# Tuning a minibinder against a bacterial DUF1440 protein

The target is a bacterial DUF1440 domain-containing protein, and the sequence used here may be a single domain of it. Its binding site is mostly helical, includes a stretch of loop, and mixes charged, polar and nonpolar side chains.

Target sequence: MATRVRTRDGVGRDLLKGAVAGAVATFVMGKITTYMYQHEDRQARMEEDQARGGRSAYETAAEKAASAAGTSIDRQQREQAGAAIHWALGIGAGAAYAVLRRRFHLFGSTAGTAFGTAFWAFLDEGLVPALGLTPGPRAFPWQAHARGFVGHLTFGTVTDGTLRLLDRIA

Starting minibinder, 86 residues: MPFENVDKEELEELADKSMDAIMADKYITGGRLSPEEVRALREFYDVMRDKYGLTPEEMLEYIRETLGYFLKDRFEDFLDELEAAQ

In silico complex, binder last:
Amino acid sequence: MATRVRTRDGVGRDLLKGAVAGAVATFVMGKITTYMYQHEDRQARMEEDQARGGRSAYETAAEKAASAAGTSIDRQQREQAGAAIHWALGIGAGAAYAVLRRRFHLFGSTAGTAFGTAFWAFLDEGLVPALGLTPGPRAFPWQAHARGFVGHLTFGTVTDGTLRLLDRIA
Amino acid sequence: MPFENVDKEELEELADKSMDAIMADKYITGGRLSPEEVRALREFYDVMRDKYGLTPEEMLEYIRETLGYFLKDRFEDFLDELEAAQ
């Protein structure tokens, strides 16, 4: 094999491939976490729901952004904006991973698992509660934490796998 | 105490059926009720109304207190669609 760097894309192509991979991973993560949620104990689901007031962290972020802009949003607008934020974060994380996997050995060598773990720990267990978008981590049952972790492992591995496929065909 | 006469296990099963339908479309519908969601919520509504005599306000209170805010919001959307169709 020649020493040609055929698998190395420019940053623009990495970002585009990563965005596609992030979208695929967001969809798959959604299916896996929904399956887990549907099979969780009803009391655990109730405790989580009570802690969040039935809102995702992304919906709370949308409400806070609207309030900061001097306006309010109704429940449907909140849900739509929350979904948009959720997808934007997944797509953005995928794009970030596409670049980071080439620069950091830990990310590129673990098939997306280290990235998924870091993403979960930094975002879901750290930044989100620190910004007041959810109660602190102790307000949630262990099942909610486990589902978030498995979901982000799924995100990381699917992002990596999709990128590897895209590198072969694009 | 309100709701002492309801069979909680029966209502939880109807709620689970409704949640399964809602979660299947969660990231797709953008807040619209799918036909499957409507069917499941209708069955839940009919049992609460016909078997237990609950008013819509009592249904929402029961769901909020025992089943969660998320399901309450989706059931409220169902009730709004039901009223608009009349």

The binder meets the target through helix 1, the loop that follows it, and helix 4. Each replacement is made on the running best, initially this starting design, and compared with it. All structures are predictions, and the outcomes come from scoring their interfaces, with nothing measured.

## 1. Tyrosine 69 to glutamate

Changing tyrosine 69 to glutamate gives a design that underperforms in silico. In the running best, this helix 4 tyrosine lies against the target's Asp49, Gln50 and Gly53 and makes a backbone hydrogen bond to Asp49. The variant cannot be placed on the target with confidence. Losing the ring probably costs packing, and a negative charge near Asp49 may add repulsion.

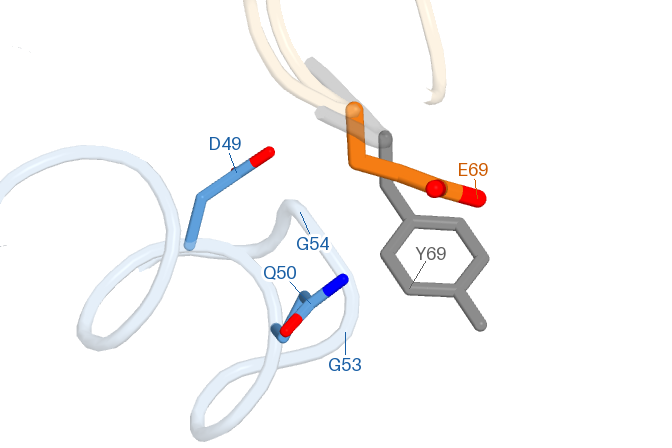
Tyrosine 69 to glutamate, with the old side chain gray, the new one orange, and target Asp49, Gln50, Gly53 and Gly54 blue. Only one of the repeated predictions is pictured each time, with dashes for its possible hydrogen bonds; the text follows the consensus of the predictions, so the two can differ.

## 2. Glycine 68 to aspartate

The replacement of glycine 68 by aspartate is predicted to be harmful. This loop glycine only grazes the target's Met46 and Asp49, and with aspartate no reliable binding arrangement emerges. The acid may be unwelcome near Asp49, or the turn into helix 4 may need glycine's backbone freedom.

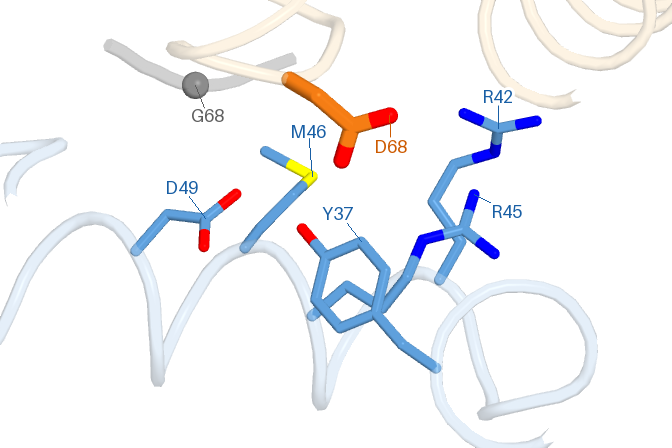
Glycine 68 to aspartate, with target Tyr37, Arg42, Arg45, Met46 and Asp49.

## 3. Tyrosine 69 to glutamine

With tyrosine 69 changed to glutamine, the design is inferior by the score. Glutamine keeps the backbone hydrogen bond to target Asp49 and the contact with Gly53, but gives up the packing against Asp49 and Gln50. Binder Asp73 also loses its salt bridge to target Arg78. Since neutral and acidic replacements both do worse, the missing aromatic surface is the likeliest shared cause.

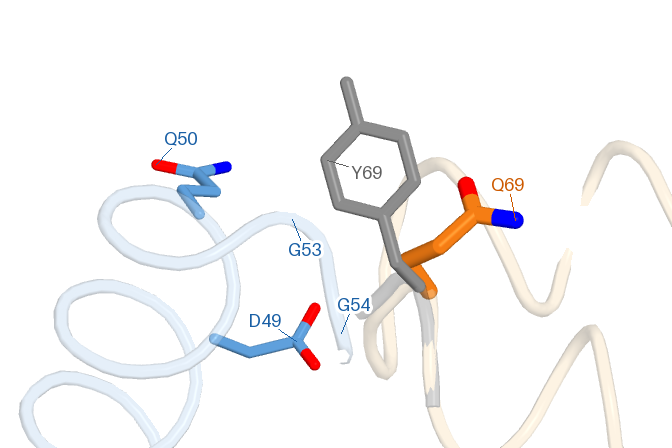
Tyrosine 69 to glutamine, beside target Asp49, Gln50, Gly53 and Gly54.

## 4. Aspartate 16 to serine

Taking aspartate 16 to serine makes the design underperform by a wide margin in silico. From helix 1, the aspartate rests against target Arg42 and forms salt bridges with Arg42 and Arg45. Serine is short and neutral, so it cannot offset their charge, which may be why the modelled complex becomes uncertain.

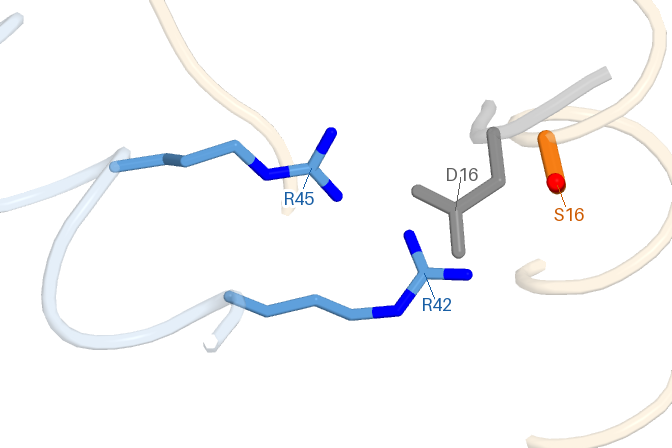
Aspartate 16 to serine, with target Arg42 and Arg45.

## 5. Glutamate 12 to aspartate

Shortening glutamate 12 to aspartate is predicted to be harmless but brings no gain, so the running best stands. Either acid at this helix 1 position touches target Arg42 and forms a salt bridge with it. The long, flexible arginine can presumably accommodate the shorter reach.

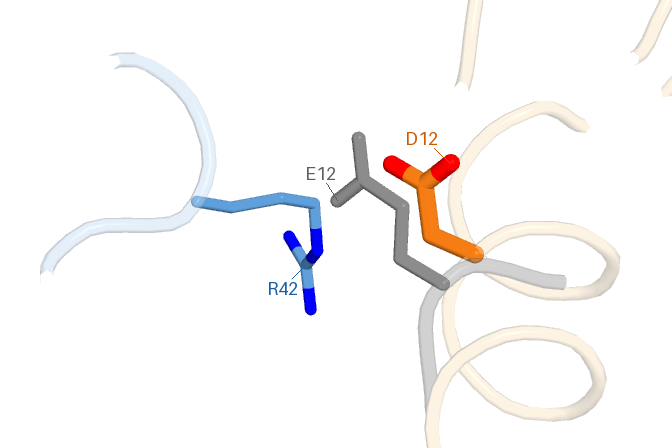
Glutamate 12 to aspartate, next to target Arg42.

## 6. Glutamate 13 to tyrosine

Changing glutamate 13 to tyrosine leaves the score about level, and glutamate is retained. This helix 1 residue has only a glancing contact with target Arg42, and tyrosine finds no consistent partner. The position appears to lie at the margin of the interface.

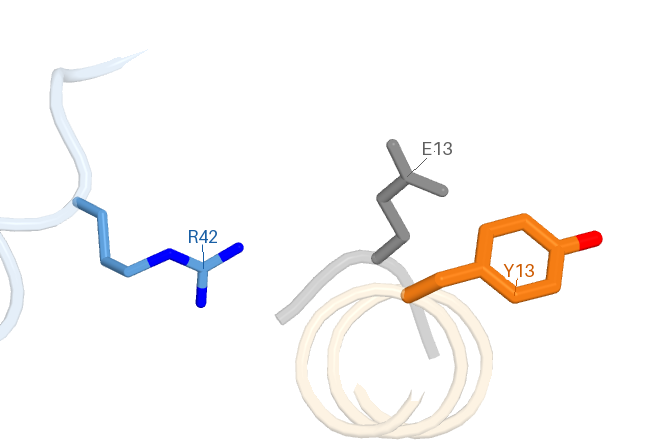
Glutamate 13 to tyrosine, with target Arg42.

## 7. Alanine 24 to glutamine

The design that takes alanine 24 to glutamine is inferior by the score. Alanine, late in helix 1, just brushes target Lys31, and the glutamine variant has no dependable placement. A longer side chain might crowd the interface, but the contacts do not establish a cause.

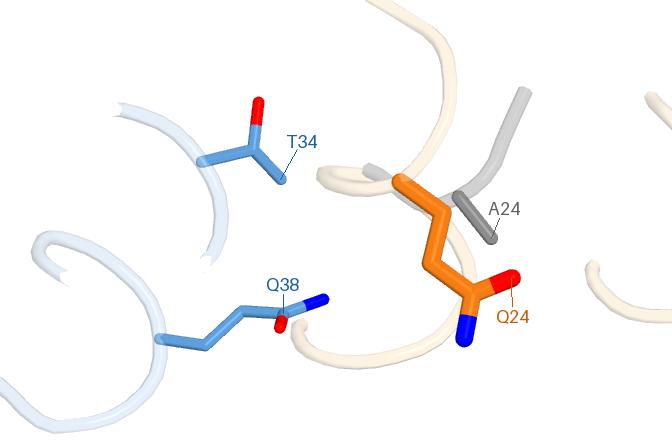
Alanine 24 to glutamine, with target Thr34 and Gln38.

## 8. Tyrosine 27 to phenylalanine

Replacing tyrosine 27 with phenylalanine makes little difference in silico and is not carried forward. The loop tyrosine sits against the target's Gly30 and His86, whereas phenylalanine sits against Gly30 and Lys31. The ring finds a surface either way, suggesting that the hydroxyl is dispensable in this setting.

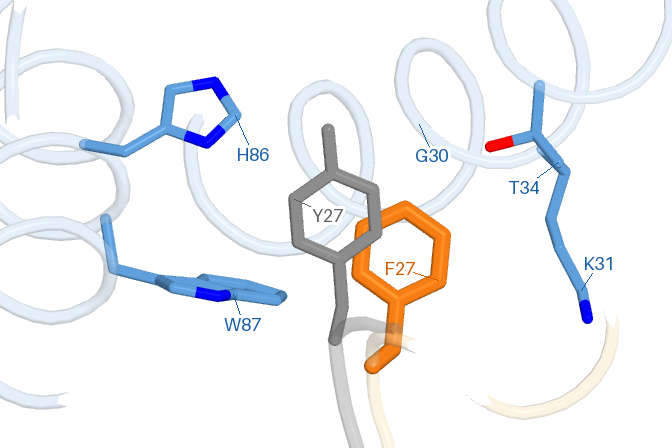
Tyrosine 27 to phenylalanine, among target Gly30, Lys31, Thr34, His86 and Trp87.

## 9. Arginine 74 to glycine

Changing arginine 74 to glycine is predicted to be very harmful. The arginine forms a salt bridge with target Glu79, and without it the binder's position becomes uncertain. Glycine removes a positive charge from an acidic stretch where binder Asp77 already lies close to Glu79. It may also loosen helix 4, and this design cannot separate those effects.

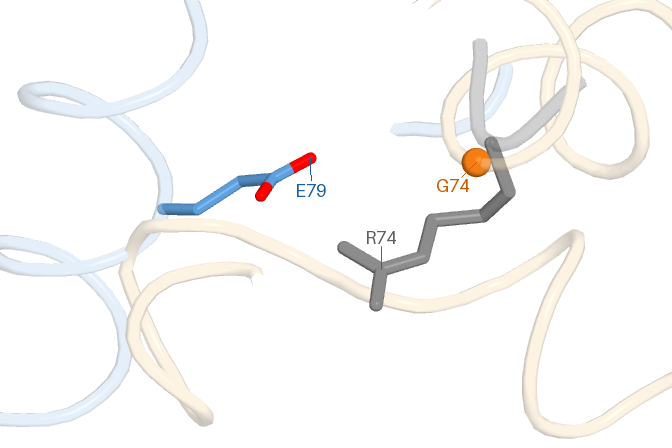
Arginine 74 to glycine, with the variant laid onto the earlier design's pose beside target Glu79.

## 10. Aspartate 16 to threonine

When aspartate 16 goes to threonine, the design underperforms in silico. Threonine cannot reproduce the salt bridges to the target's Arg42 and Arg45, and the prediction settles on no convincing complex. Taken with the serine result, this suggests that a hydroxyl is a poor substitute for negative charge here.

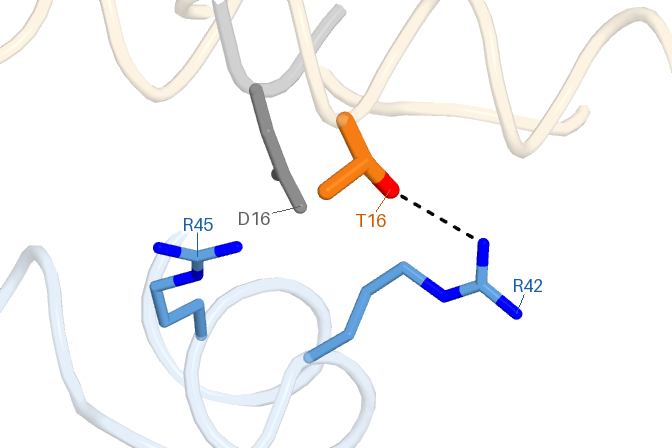
Aspartate 16 to threonine, beside target Arg42 and Arg45.

## 11. Glutamate 76 to aspartate

Shortening glutamate 76 to aspartate yields a design inferior by the score. The helix 4 glutamate forms a salt bridge with target Arg75, while the aspartate variant cannot be positioned reliably. The charge is unchanged, so reach may matter more here than at binder position 12. Aspartate's weaker preference for helices could also contribute.

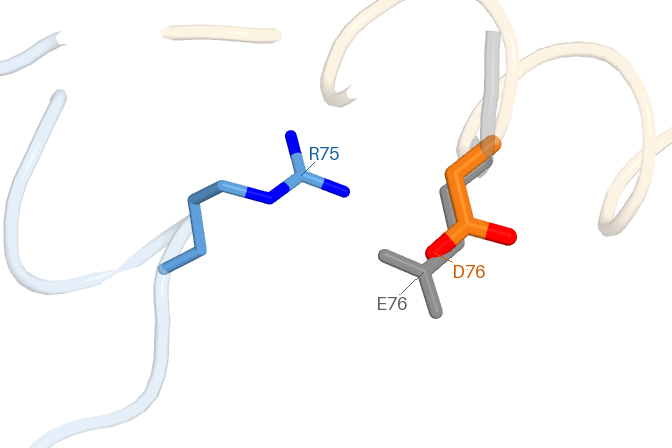
Glutamate 76 to aspartate, with target Arg75.

## 12. Glutamate 12 to methionine

The change from glutamate 12 to methionine is neutral by the score, and the starting design remains the running best. Methionine still lies against target Arg42 but forms no salt bridge, and binder Tyr27 loses its contact with target His86. Charge at position 12 seems optional, perhaps because contact along the arginine is enough.

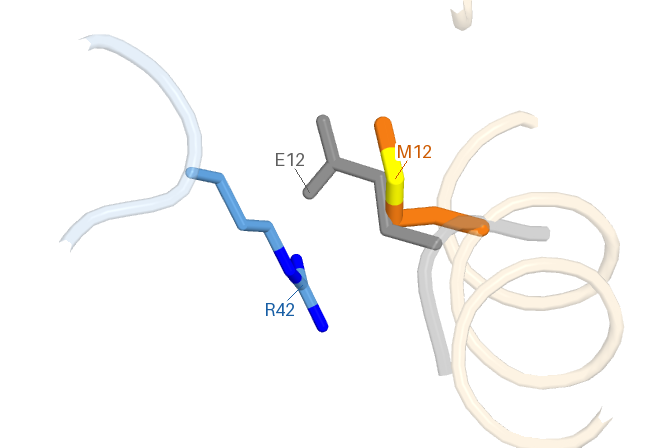
Glutamate 12 to methionine, next to target Arg42.

## 13. Phenylalanine 70 to isoleucine

With phenylalanine 70 changed to isoleucine, the design performs about as well in silico and is not adopted. This helix 4 position keeps its backbone hydrogen bond to target Asp49, and isoleucine adds packing against Asp49 and Gly54 without evident benefit. Unlike its neighbour Tyr69, it does not appear to need a ring.

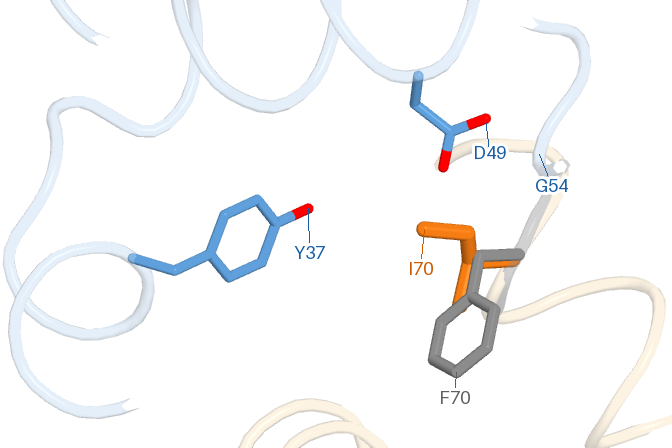
Phenylalanine 70 to isoleucine, with target Tyr37, Asp49 and Gly54.

## 14. Glycine 30 to phenylalanine

Changing the binder's glycine 30 to phenylalanine gives a design that far outperforms the running best in silico and takes its place. The loop glycine only skims target Gln80, whereas phenylalanine settles against the target's Ala83, Ala84 and Trp87. Binder Tyr27 also gains packing with target Tyr58 and Ala83, as does binder Glu76 with target Arg75.

Small alanines beside a tryptophan offer a nonpolar surface with room for a ring. Covering it probably accounts for much of the gain and may steady the neighbouring contacts.

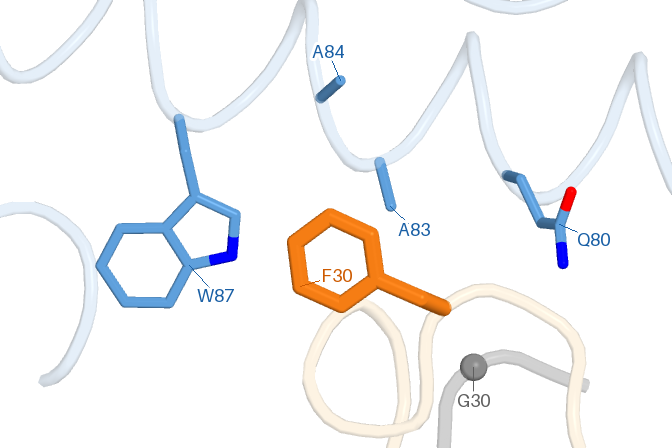
Glycine 30 to phenylalanine, with target Gln80, Ala83, Ala84 and Trp87.

## 15. Phenylalanine 70 to alanine

Made on the design carrying Phe30, the replacement of phenylalanine 70 by alanine is predicted to be helpful and is kept. In this background, both residues make the backbone hydrogen bond to target Asp49 and touch Gly54.

The contact changes are in helix 1. Binder Met19 now meets target Tyr37, and binder Asp20 gains packing with target Gln38 and a salt bridge to Arg45. Binder Ala24 loses a backbone hydrogen bond to target Lys31. Removing bulk that isoleucine largely retains may let helix 1 sit differently, though isoleucine is tested only without Phe30.

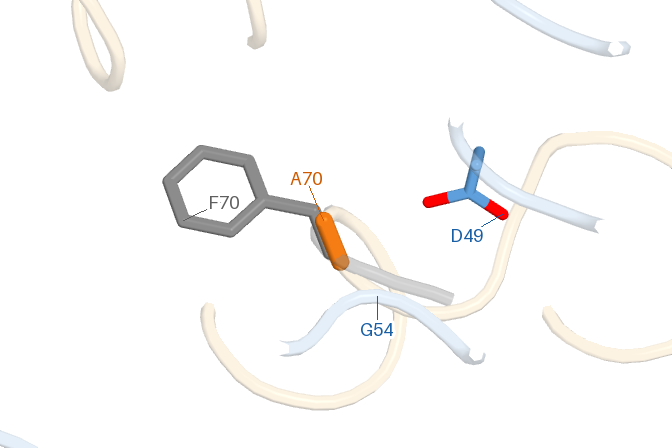
Phenylalanine 70 to alanine, beside target Asp49 and Gly54.

## What this target wants from a binder

The best design overall combines glycine 30 to phenylalanine with phenylalanine 70 to alanine. It is far superior to the start by the score, and its interface is predicted with confidence.

Final sequence: MPFENVDKEELEELADKSMDAIMADKYITFGRLSPEEVRALREFYDVMRDKYGLTPEEMLEYIRETLGYALKDRFEDFLDELEAAQ

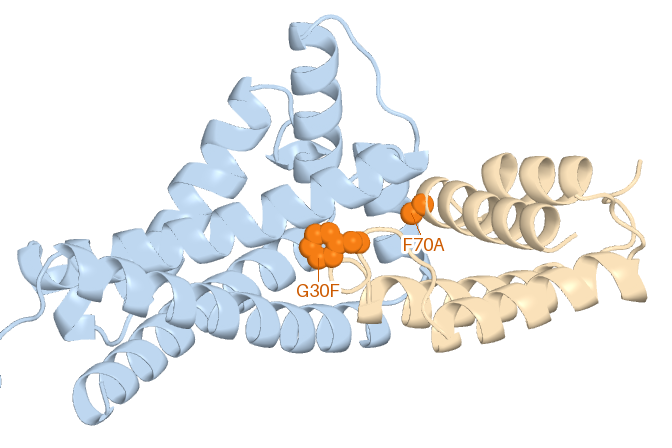
The whole final complex, with the target pale blue, the binder pale orange, and the side chains that differ from the start as orange spheres.

The predictions favor aromatic rings where the target offers them a surface: binder Phe30 on the target's Ala83, Ala84 and Trp87, and binder Tyr69 along its Asp49, Gln50 and Gly53. At binder position 27, tyrosine and phenylalanine serve about equally in the starting design. Alongside Phe30, a small alanine is preferred to phenylalanine at position 70.

They also favor complementary charges. Binder Asp16 and Asp20 pair with target Arg42 and Arg45 respectively in the final model, and binder Arg74 pairs with target Glu79. A full-length glutamate at binder position 76 reaches target Arg75, joined by the binder's Asp73, Asp77 and Asp80, which, like Asp20, are not tested individually. Binder positions 12 and 13 tolerate the replacements tried.

The changes to avoid in the binder, by these predictions, are neutralizing Asp16, reducing Arg74 to glycine, shortening Glu76, trading the Tyr69 ring for glutamate or glutamine, and introducing glutamine at position 24 or aspartate at position 68.